# Point mutations in a minibinder against an Anaerotignum helix-turn-helix protein

The target was a helix-turn-helix domain-containing protein from Anaerotignum.

Target sequence: MQALNQRLIELRKDKKLTQAEFASKLNLSRSAVSNYEYGKTDVPDRTVKDICRVFNVNEEWLRTGVGDMYRPPMEKGNELVELVADLVQTDDDFSKQFIIEYLKLSEDEKEVIKKIMRNVKDYL

Starting binder sequence: SNEEKIEEMLLVVLFIAIFSLILAIIKYRRLKRAGREEDREEIAKTARQIRTYRSIIRRAKKALQ

A model of the two together, with the target as the first chain:
Amino acid sequence: MQALNQRLIELRKDKKLTQAEFASKLNLSRSAVSNYEYGKTDVPDRTVKDICRVFNVNEEWLRTGVGDMYRPPMEKGNELVELVADLVQTDDDFSKQFIIEYLKLSEDEKEVIKKIMRNVKDYL
Amino acid sequence: SNEEKIEEMLLVVLFIAIFSLILAIIKYRRLKRAGREEDREEIAKTARQIRTYRSIIRRAKKALQ
């Protein structure tokens, strides 16, 4: 895909890698990377997924250009896990029940709650 | 997306911690005003919960920046 090959070049340059270095991290030949970047061959779906896994890239961005180039740092996900653990370990019936009731909500109901939270979070 | 879902869950955690903190502060003040010796352990537990909720709030806010 023409736009995907341009975003592949952008990713490699942002990482400050040569084609050979980029290929090595993906277990590809340099010539394969060159062909992908110049649009001579389509990037296989598995290769797109490998790129995203290796470089922590947002797959939607690579395929379509929408969103940020990179996924959020893995630190955010680890922090979430730690915060949930701390919350549960407080042994507080209110917080536990709040979690349960939120999870029971339909997706539409959750979206209303999340919209309110997003709109007020900057005032906290 | 995956990052969007992580951020949404951080928001849920943040709000649960805020509501829990408010309720814990109310409970703490009620127990302190009563001044009963039998409430000593519950006061200590509630104080620990308050510290934990404040820590969760601070860390969740930082992670959402």
């Amino acid at each position: 895909m023409q736009a995907l090959n341009q975003r592949l070049i952008e990713l490699r340059k942002d990482k400050k890698l040569t084609q050979a270095e980029f290929a090595s991290k993906l277990n590809l030949s340099r010539s394969a990377v060159s062909n992908y970047e110049y649009g001579k061959t389509d990037v296989p779906d598995r290769t797109v997924k490998d790129i995203c896994r290796v470089f922590n890239v947002n797959e939607e961005w690579l395929r379509t250009g929408v969103g940020d180039m990179y996924r959020p740092p893995m630190e955010k996900g680890n922090e979430l896990v730690e915060l949930v653990a701390d919350l549960v370990q407080t042994d507080d019936d209110f917080s536990k029940q709040f979690i349960i009731e939120y999870l029971k909500l339909s997706e539409d109901e959750k979206e209303v709650i999340k919209k309110i939270m997003r709109n007020v979070k900057d005032y906290l | 997306s995956n990052e969007e879902k992580i951020e949404e869950m951080l928001l849920v955690v943040l709000f649960i911690a805020i509501f829990s903190l408010i309720l814990a502060i109310i409970k703490y003040r009620r127990l302190k005003r009563a001044g009963r010796e039998e409430d000593r352990e519950e006061i200590a537990k509630t104080a620990r919960q308050i510290r934990t909720y404040r820590s969760i709030i601070r860390r969740a806010k930082k992670a959402l920046q």

All structures were predicted, and every binding outcome was inferred from them rather than measured.

## 1. Ala60 to Tyr

Mutating Ala60 to Tyr in the binder's second helix weakened the modelled interaction relative to the starting design. Alanine had only grazed target Leu83, and tyrosine merely grazed target Lys121 instead. The large ring apparently found no useful surface to cover, although mixed gains and losses elsewhere left the cause of the decline unclear.

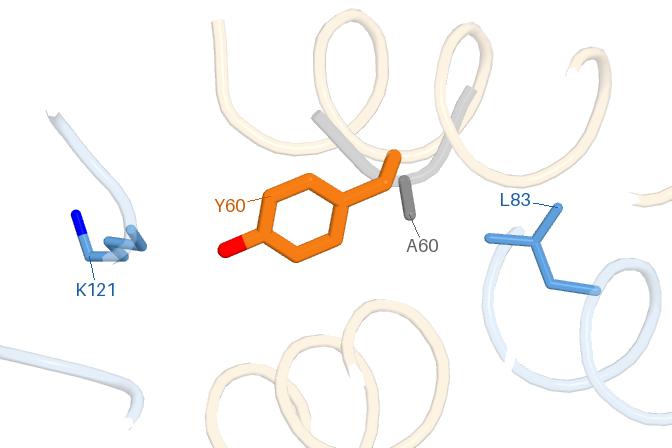
Binder Ala60 to Tyr, with the old side chain in gray, the new one in orange, and target Leu83 and Lys121 in blue. These views use one predicted model apiece and draw its polar contacts as dashes; some don't hold up in repeat predictions, and the text doesn't count them.

## 2. Lys61 to His

The predicted interaction was essentially unchanged by Lys61 to His, also in the second helix. Lysine had formed a hydrogen bond to the backbone of target Leu124, whereas histidine bonded to the backbone of target Lys121 and rested against Leu124. One backbone bond may simply have substituted for the other, and the starting design was retained.

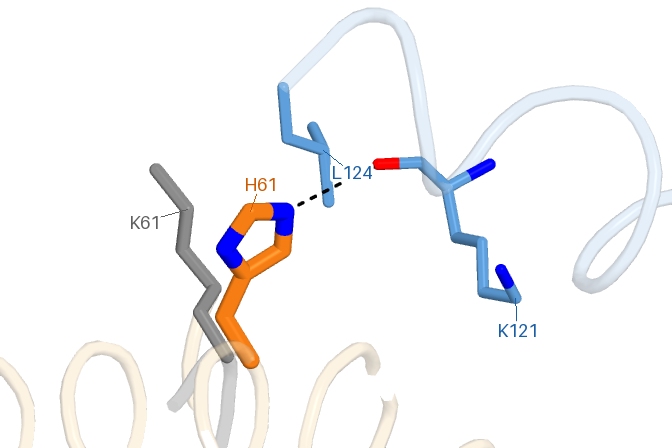
Binder Lys61 to His, shown with target Lys121 and Leu124.

## 3. Ile56 to Leu

Ile56 to Leu, in the second helix, gave a weaker modelled interaction and was not kept. Isoleucine had lain against target Leu83, Asp86 and Leu87, while leucine reached only the two leucines. The side chains are equal in size but branch differently, so the lost Asp86 contact may have reflected a less suitable shape in this design.

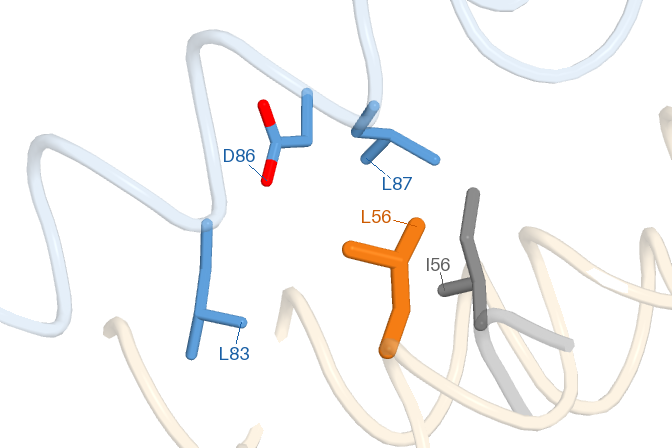
Binder Ile56 to Leu beside target Leu83, Asp86 and Leu87.

## 4. Leu11 to Arg

In the first helix, Leu11 to Arg made the modelled interaction far weaker. Leucine had packed against target Met117, Arg118 and Lys121, but arginine made only glancing contact with the first two. Nearby, binder Phe15 lost target Val120 and Leu124 while gaining Phe98, and binder Phe19 lost Phe98.

Leucine probably suited this site because it could cover methionine and the hydrocarbon stems of the basic residues without bringing another positive charge among them. It stayed in place.

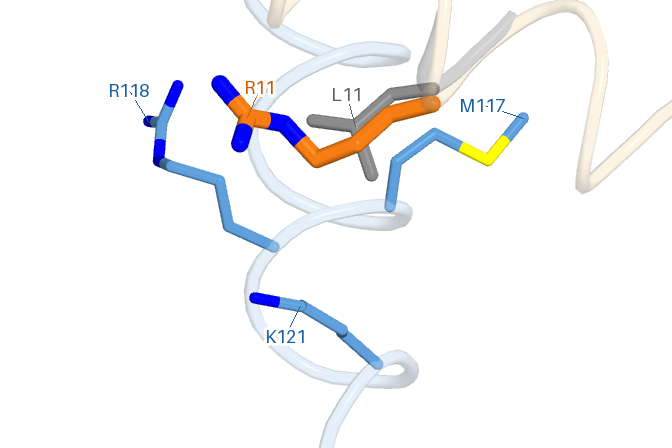
Binder Leu11 to Arg, with target Met117, Arg118 and Lys121.

## 5. Tyr53 to Phe

Mutating Tyr53 to Phe in the second helix strengthened the modelled interaction. Tyrosine had packed against target Leu87, Thr90 and Asp92 and formed hydrogen bonds to the latter two. Phenylalanine kept all three packing contacts without either bond, and binder Val12 lost contact with target Met117.

The contacts alone did not explain the gain. One possibility is that the hydroxyl's bonds did not repay the cost of removing it from water. The Phe53 variant became the best design so far.

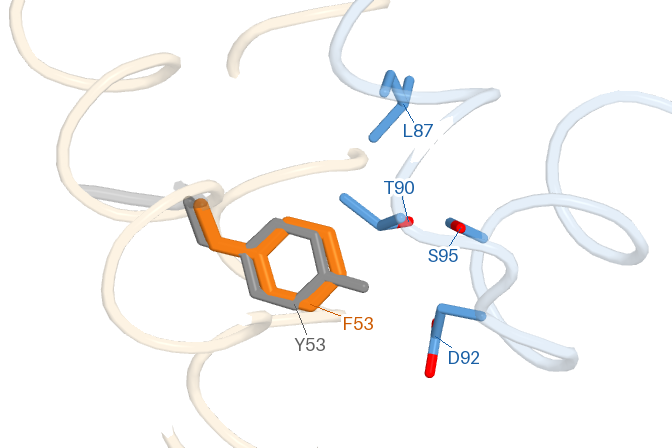
Binder Tyr53 to Phe among target Leu87, Thr90, Asp92 and Ser95.

## 6. Leu11 to Lys

With Leu11 to Lys added to the Phe53 design, the predicted interaction became much weaker, and the mutation was dropped. Leucine's packing against target Met117, Arg118 and Lys121 dwindled to a marginal contact with Met117. Target Leu124 also lost its packing with binder Phe15 and its backbone hydrogen bond with binder Lys61. Together with the arginine result, this suggested that the basic patch called for a nonpolar partner and that a positive charge loosened neighbouring contacts too.

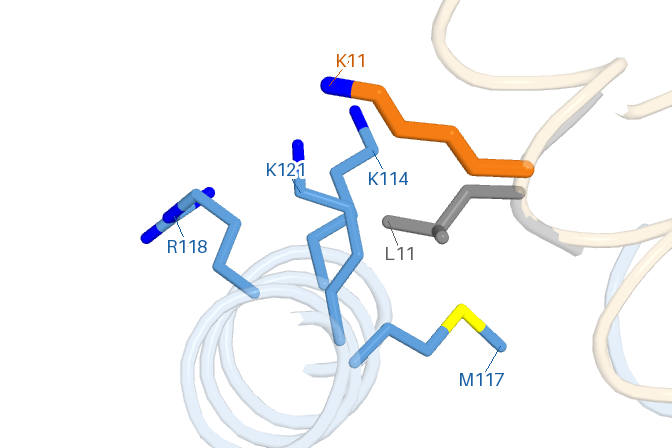
Binder Leu11 to Lys near target Lys114, Met117, Arg118 and Lys121.

## 7. Ile56 to Leu with Phe53 present

Ile56 to Leu, now made alongside Phe53, left the modelled interaction about level with the best design so far. As in trial 3, leucine preserved the contacts with target Leu83 and Leu87 and gave up Asp86. The same local change thus accompanied two different outcomes, so that contact alone could not account for them. Leucine offered no advantage in either setting, and isoleucine remained.

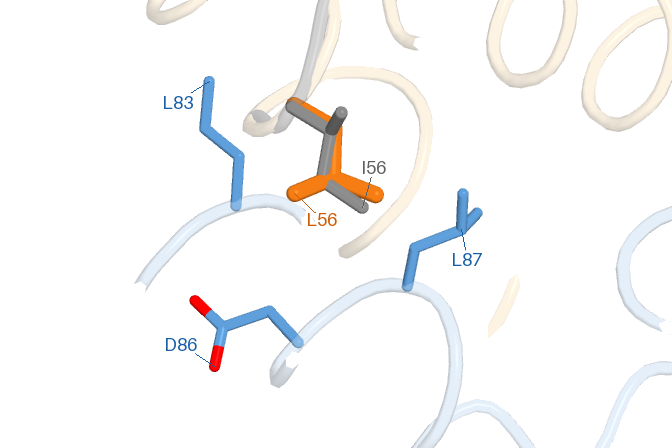
Binder Ile56 to Leu, drawn with target Leu83, Asp86 and Leu87.

## 8. Gln49 to Tyr

A weaker modelled interaction followed the mutation of Gln49 to Tyr in the second helix. Tyrosine preserved glutamine's hydrogen bond to the backbone of target Thr90 and added packing against that residue. Binder Ile6 also gained contact with target Pro72, and binder Ser20 bonded to target Ser95. However, the salt bridge from binder Lys45 to target Asp91 disappeared, which may have outweighed these additions. Glutamine was kept.

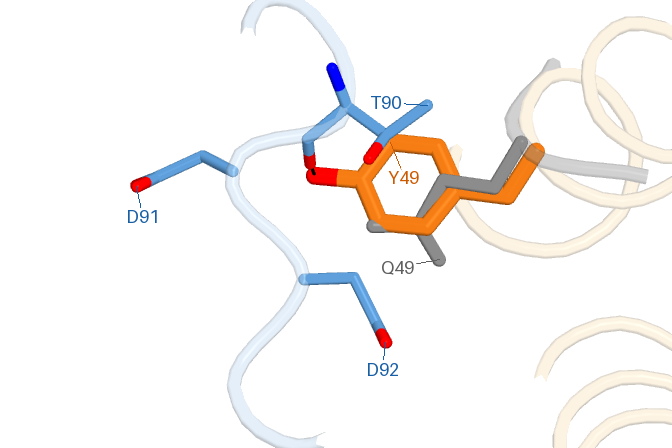
Binder Gln49 to Tyr next to target Thr90, Asp91 and Asp92.

## 9. Ile56 to Arg

Ile56 to Arg greatly weakened the predicted interaction and was discarded. Like isoleucine, arginine packed against target Leu83, Asp86 and Leu87. It also formed a salt bridge with Asp86 and hydrogen bonds to the Asp86 backbone and to target Thr90. In the other helix, binder Glu8 and Leu11 lost their contacts with target Arg118.

The new bonds were therefore a poor guide to the outcome. Placing a long, charged side chain against two leucines plausibly cost more than those bonds returned.

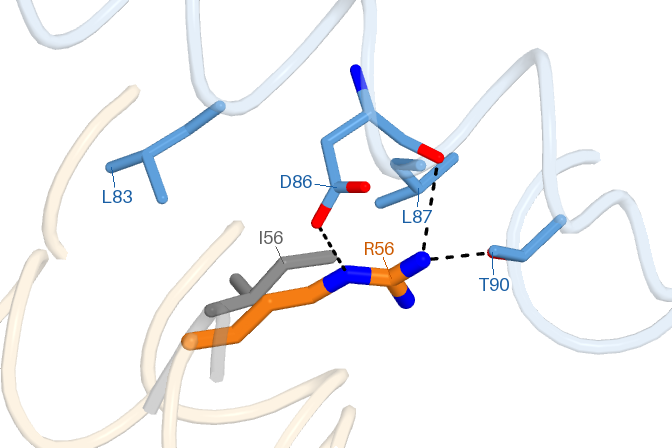
Binder Ile56 to Arg, with target Leu83, Asp86, Leu87 and Thr90.

## 10. Ile16 to His

Changing Ile16 to His in the first helix left the modelled interaction far weaker. Isoleucine had contacted target Leu87, Ser95, Phe98 and Ile99, and histidine kept the first three but exchanged Ile99 for Phe94. Binder Leu11 also lost target Lys121. A rigid, polar ring was probably a poor fit for this largely hydrophobic site, through its bulk, its need for hydrogen-bond partners, or both. The mutation was not carried forward.

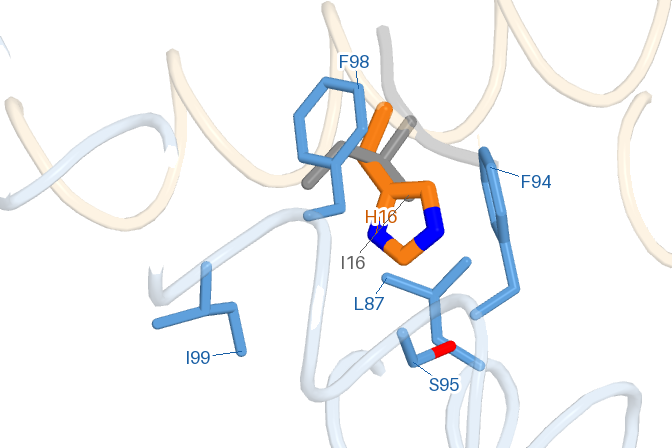
Binder Ile16 to His among target Leu87, Phe94, Ser95, Phe98 and Ile99.

## 11. Glu41 to Pro

Glu41 to Pro made no appreciable difference to the modelled interaction and was not adopted. Neither residue made a consistent contact with the target. Proline often disrupts helices, but it may have been tolerated here because the position lay early in the second helix and away from the interface.

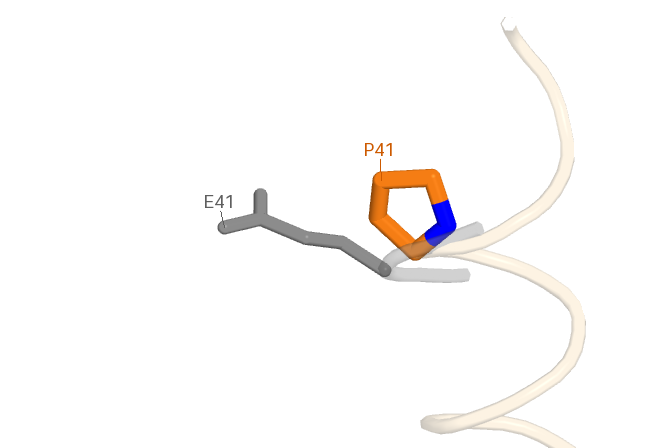
Binder Glu41 to Pro, with no target residue near enough to be drawn.

## 12. Leu64 to Val

Near the binder's C terminus, Leu64 to Val left the predicted interaction much as it was. Neither side chain engaged the target steadily, which probably explained the indifference to size. Binder Val12 regained contact with target Met117 without evident benefit, and Leu64 was retained.

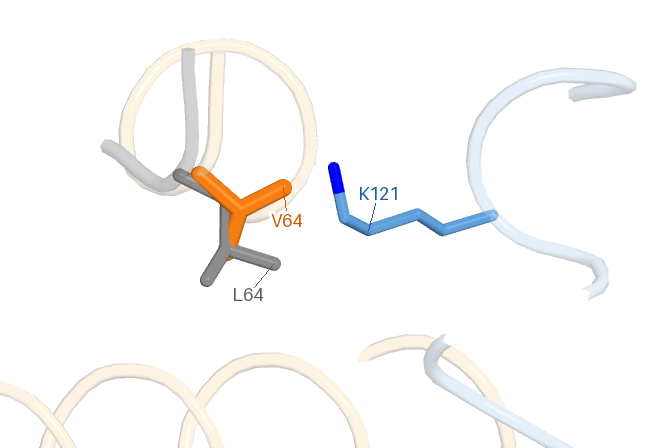
Binder Leu64 to Val, shown with target Lys121.

## 13. Glu8 to Leu

Mutating Glu8 to Leu in the first helix made the modelled interaction weaker. Glutamate had formed salt bridges with target Lys114 and Arg118, although it sat near the like charge of target Glu111. Leucine removed that repulsion and packed against both basic residues, but could not pair with their charges.

New salt bridges from binder Glu4 and Glu7 appeared, while binder Leu11, Ile18 and Phe19 each lost some packing. The acid seemed to contribute more than its proximity to Glu111 cost, and it was kept.

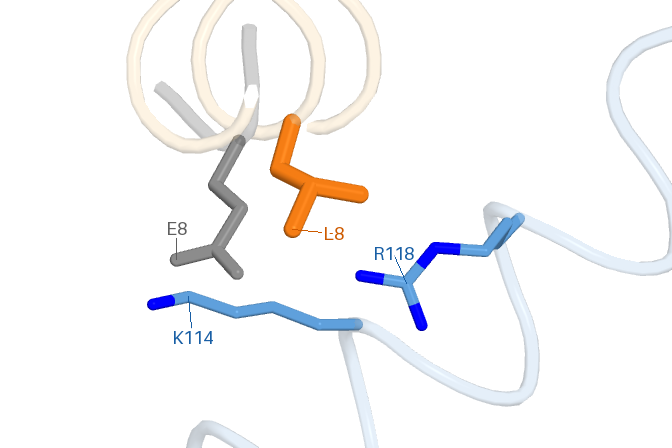
Binder Glu8 to Leu beside target Lys114 and Arg118.

## 14. Ile16 to Ala

Changing Ile16 to Ala made the modelled interaction far stronger. Alanine retained the contacts with target Ser95 and Phe98 but no longer reached Leu87 or Ile99. Elsewhere on the first helix, binder Met9 gained target Leu103, and binder Glu8 packed against and hydrogen-bonded to target Tyr102. Glu8 also left the vicinity of target Glu111, while both it and binder Leu11 lost target Arg118.

A small nonpolar side chain may have let the helix settle better against the target, which neither isoleucine nor histidine allowed. Similar changes around Glu8 had accompanied the much weaker predictions of trials 9 and 10, so they were unlikely to explain the gain alone. The variant carrying Ala16 and Phe53 became the best design so far.

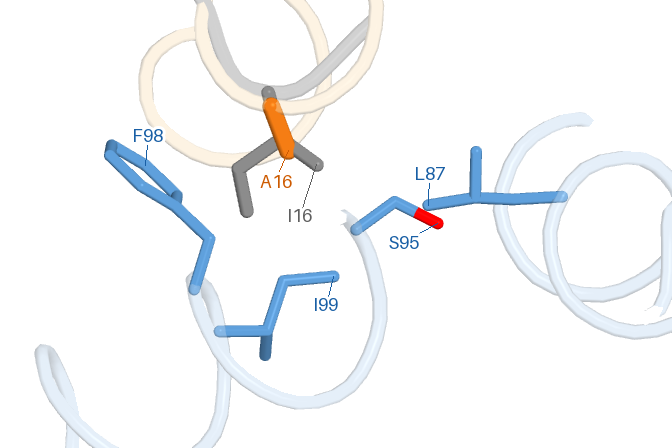
Binder Ile16 to Ala among target Leu87, Ser95, Phe98 and Ile99.

## 15. Glu3 to Pro

With Glu3 to Pro, the modelled interaction stayed comparable to that of the best design so far. Glutamate had only brushed target Pro73, and proline made no persistent contact. A new salt bridge between binder Glu7 and target Arg118 brought no clear advantage. The first turn of a helix commonly accepts proline, which may explain the tolerance, but the mutation was not kept.

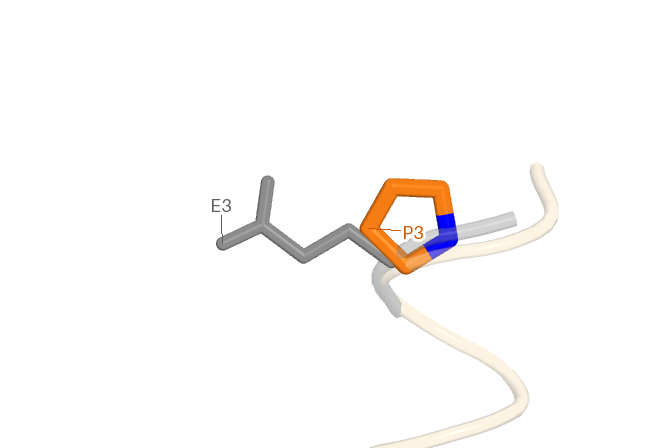
Binder Glu3 to Pro, with the earlier binder superimposed on the new pose and no target residue close enough to show.

## 16. Arg59 to Lys

Arg59 to Lys, in the second helix, had little effect on the predicted interaction. Arginine had formed salt bridges with target Glu79 and Asp86 and rested against Leu83, whereas lysine kept only the Leu83 contact. The bridges may have contributed little, as is common for charge pairs exposed to water. Arginine was retained.

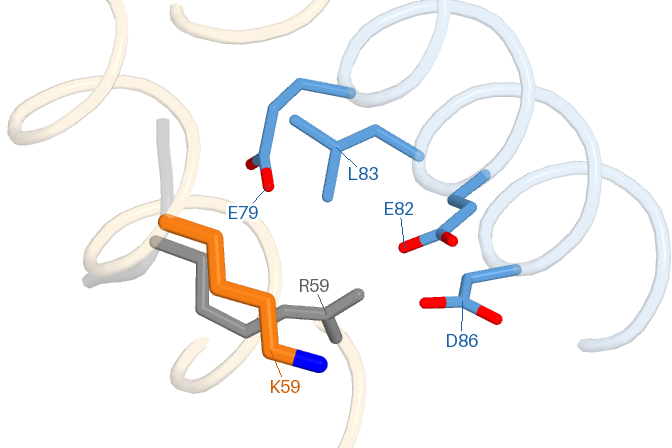
Binder Arg59 to Lys, with target Glu79, Glu82, Leu83 and Asp86.

## Final design

The best design overall carried Tyr53 to Phe and Ile16 to Ala. Its modelled interaction was far stronger than that of the starting design, and its interface was predicted with confidence.

Final binder sequence: SNEEKIEEMLLVVLFAAIFSLILAIIKYRRLKRAGREEDREEIAKTARQIRTFRSIIRRAKKALQ

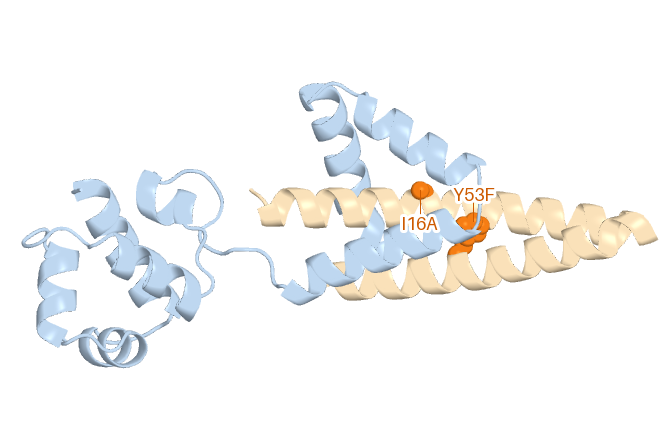
The final complex, with the target in pale blue, the binder in pale orange, and the mutated side chains Ala16 and Phe53 as orange spheres.

## What the predictions favored

The predictions favored a largely hydrophobic surface spread across both binder helices. On the first, Met9 and Leu10 covered target Leu80, and Val12 met target Phe98, Ile99 and Tyr102. Binder Phe15, Ile18, Phe19 and Leu23 together covered target Phe94, Phe98, Met117, Val120 and Leu124. These binder positions were not mutated, so their roles were inferred from contacts alone.

Among the tested positions, the predictions favored a small nonpolar residue at 16, facing target Ser95 and Phe98, and leucine at 11, against target Met117 and Lys121. Glutamate was preferred to leucine at 8, beside target Lys114 and Tyr102. On the second helix, the preferred residues were phenylalanine at 53 and a branched aliphatic side chain at 56, both against target Leu87, with glutamine at 49 bonding to the backbone of target Thr90. The substitutions tried at 3, 41, 59, 61 and 64 were neutral.

The predictions argued most strongly against positive charge at 11 or 56 and histidine at 16, and also against tyrosine at 49 or 60. Across these trials, a side chain's fit in size and polarity appeared to matter more for predicted binding than the bonds it added.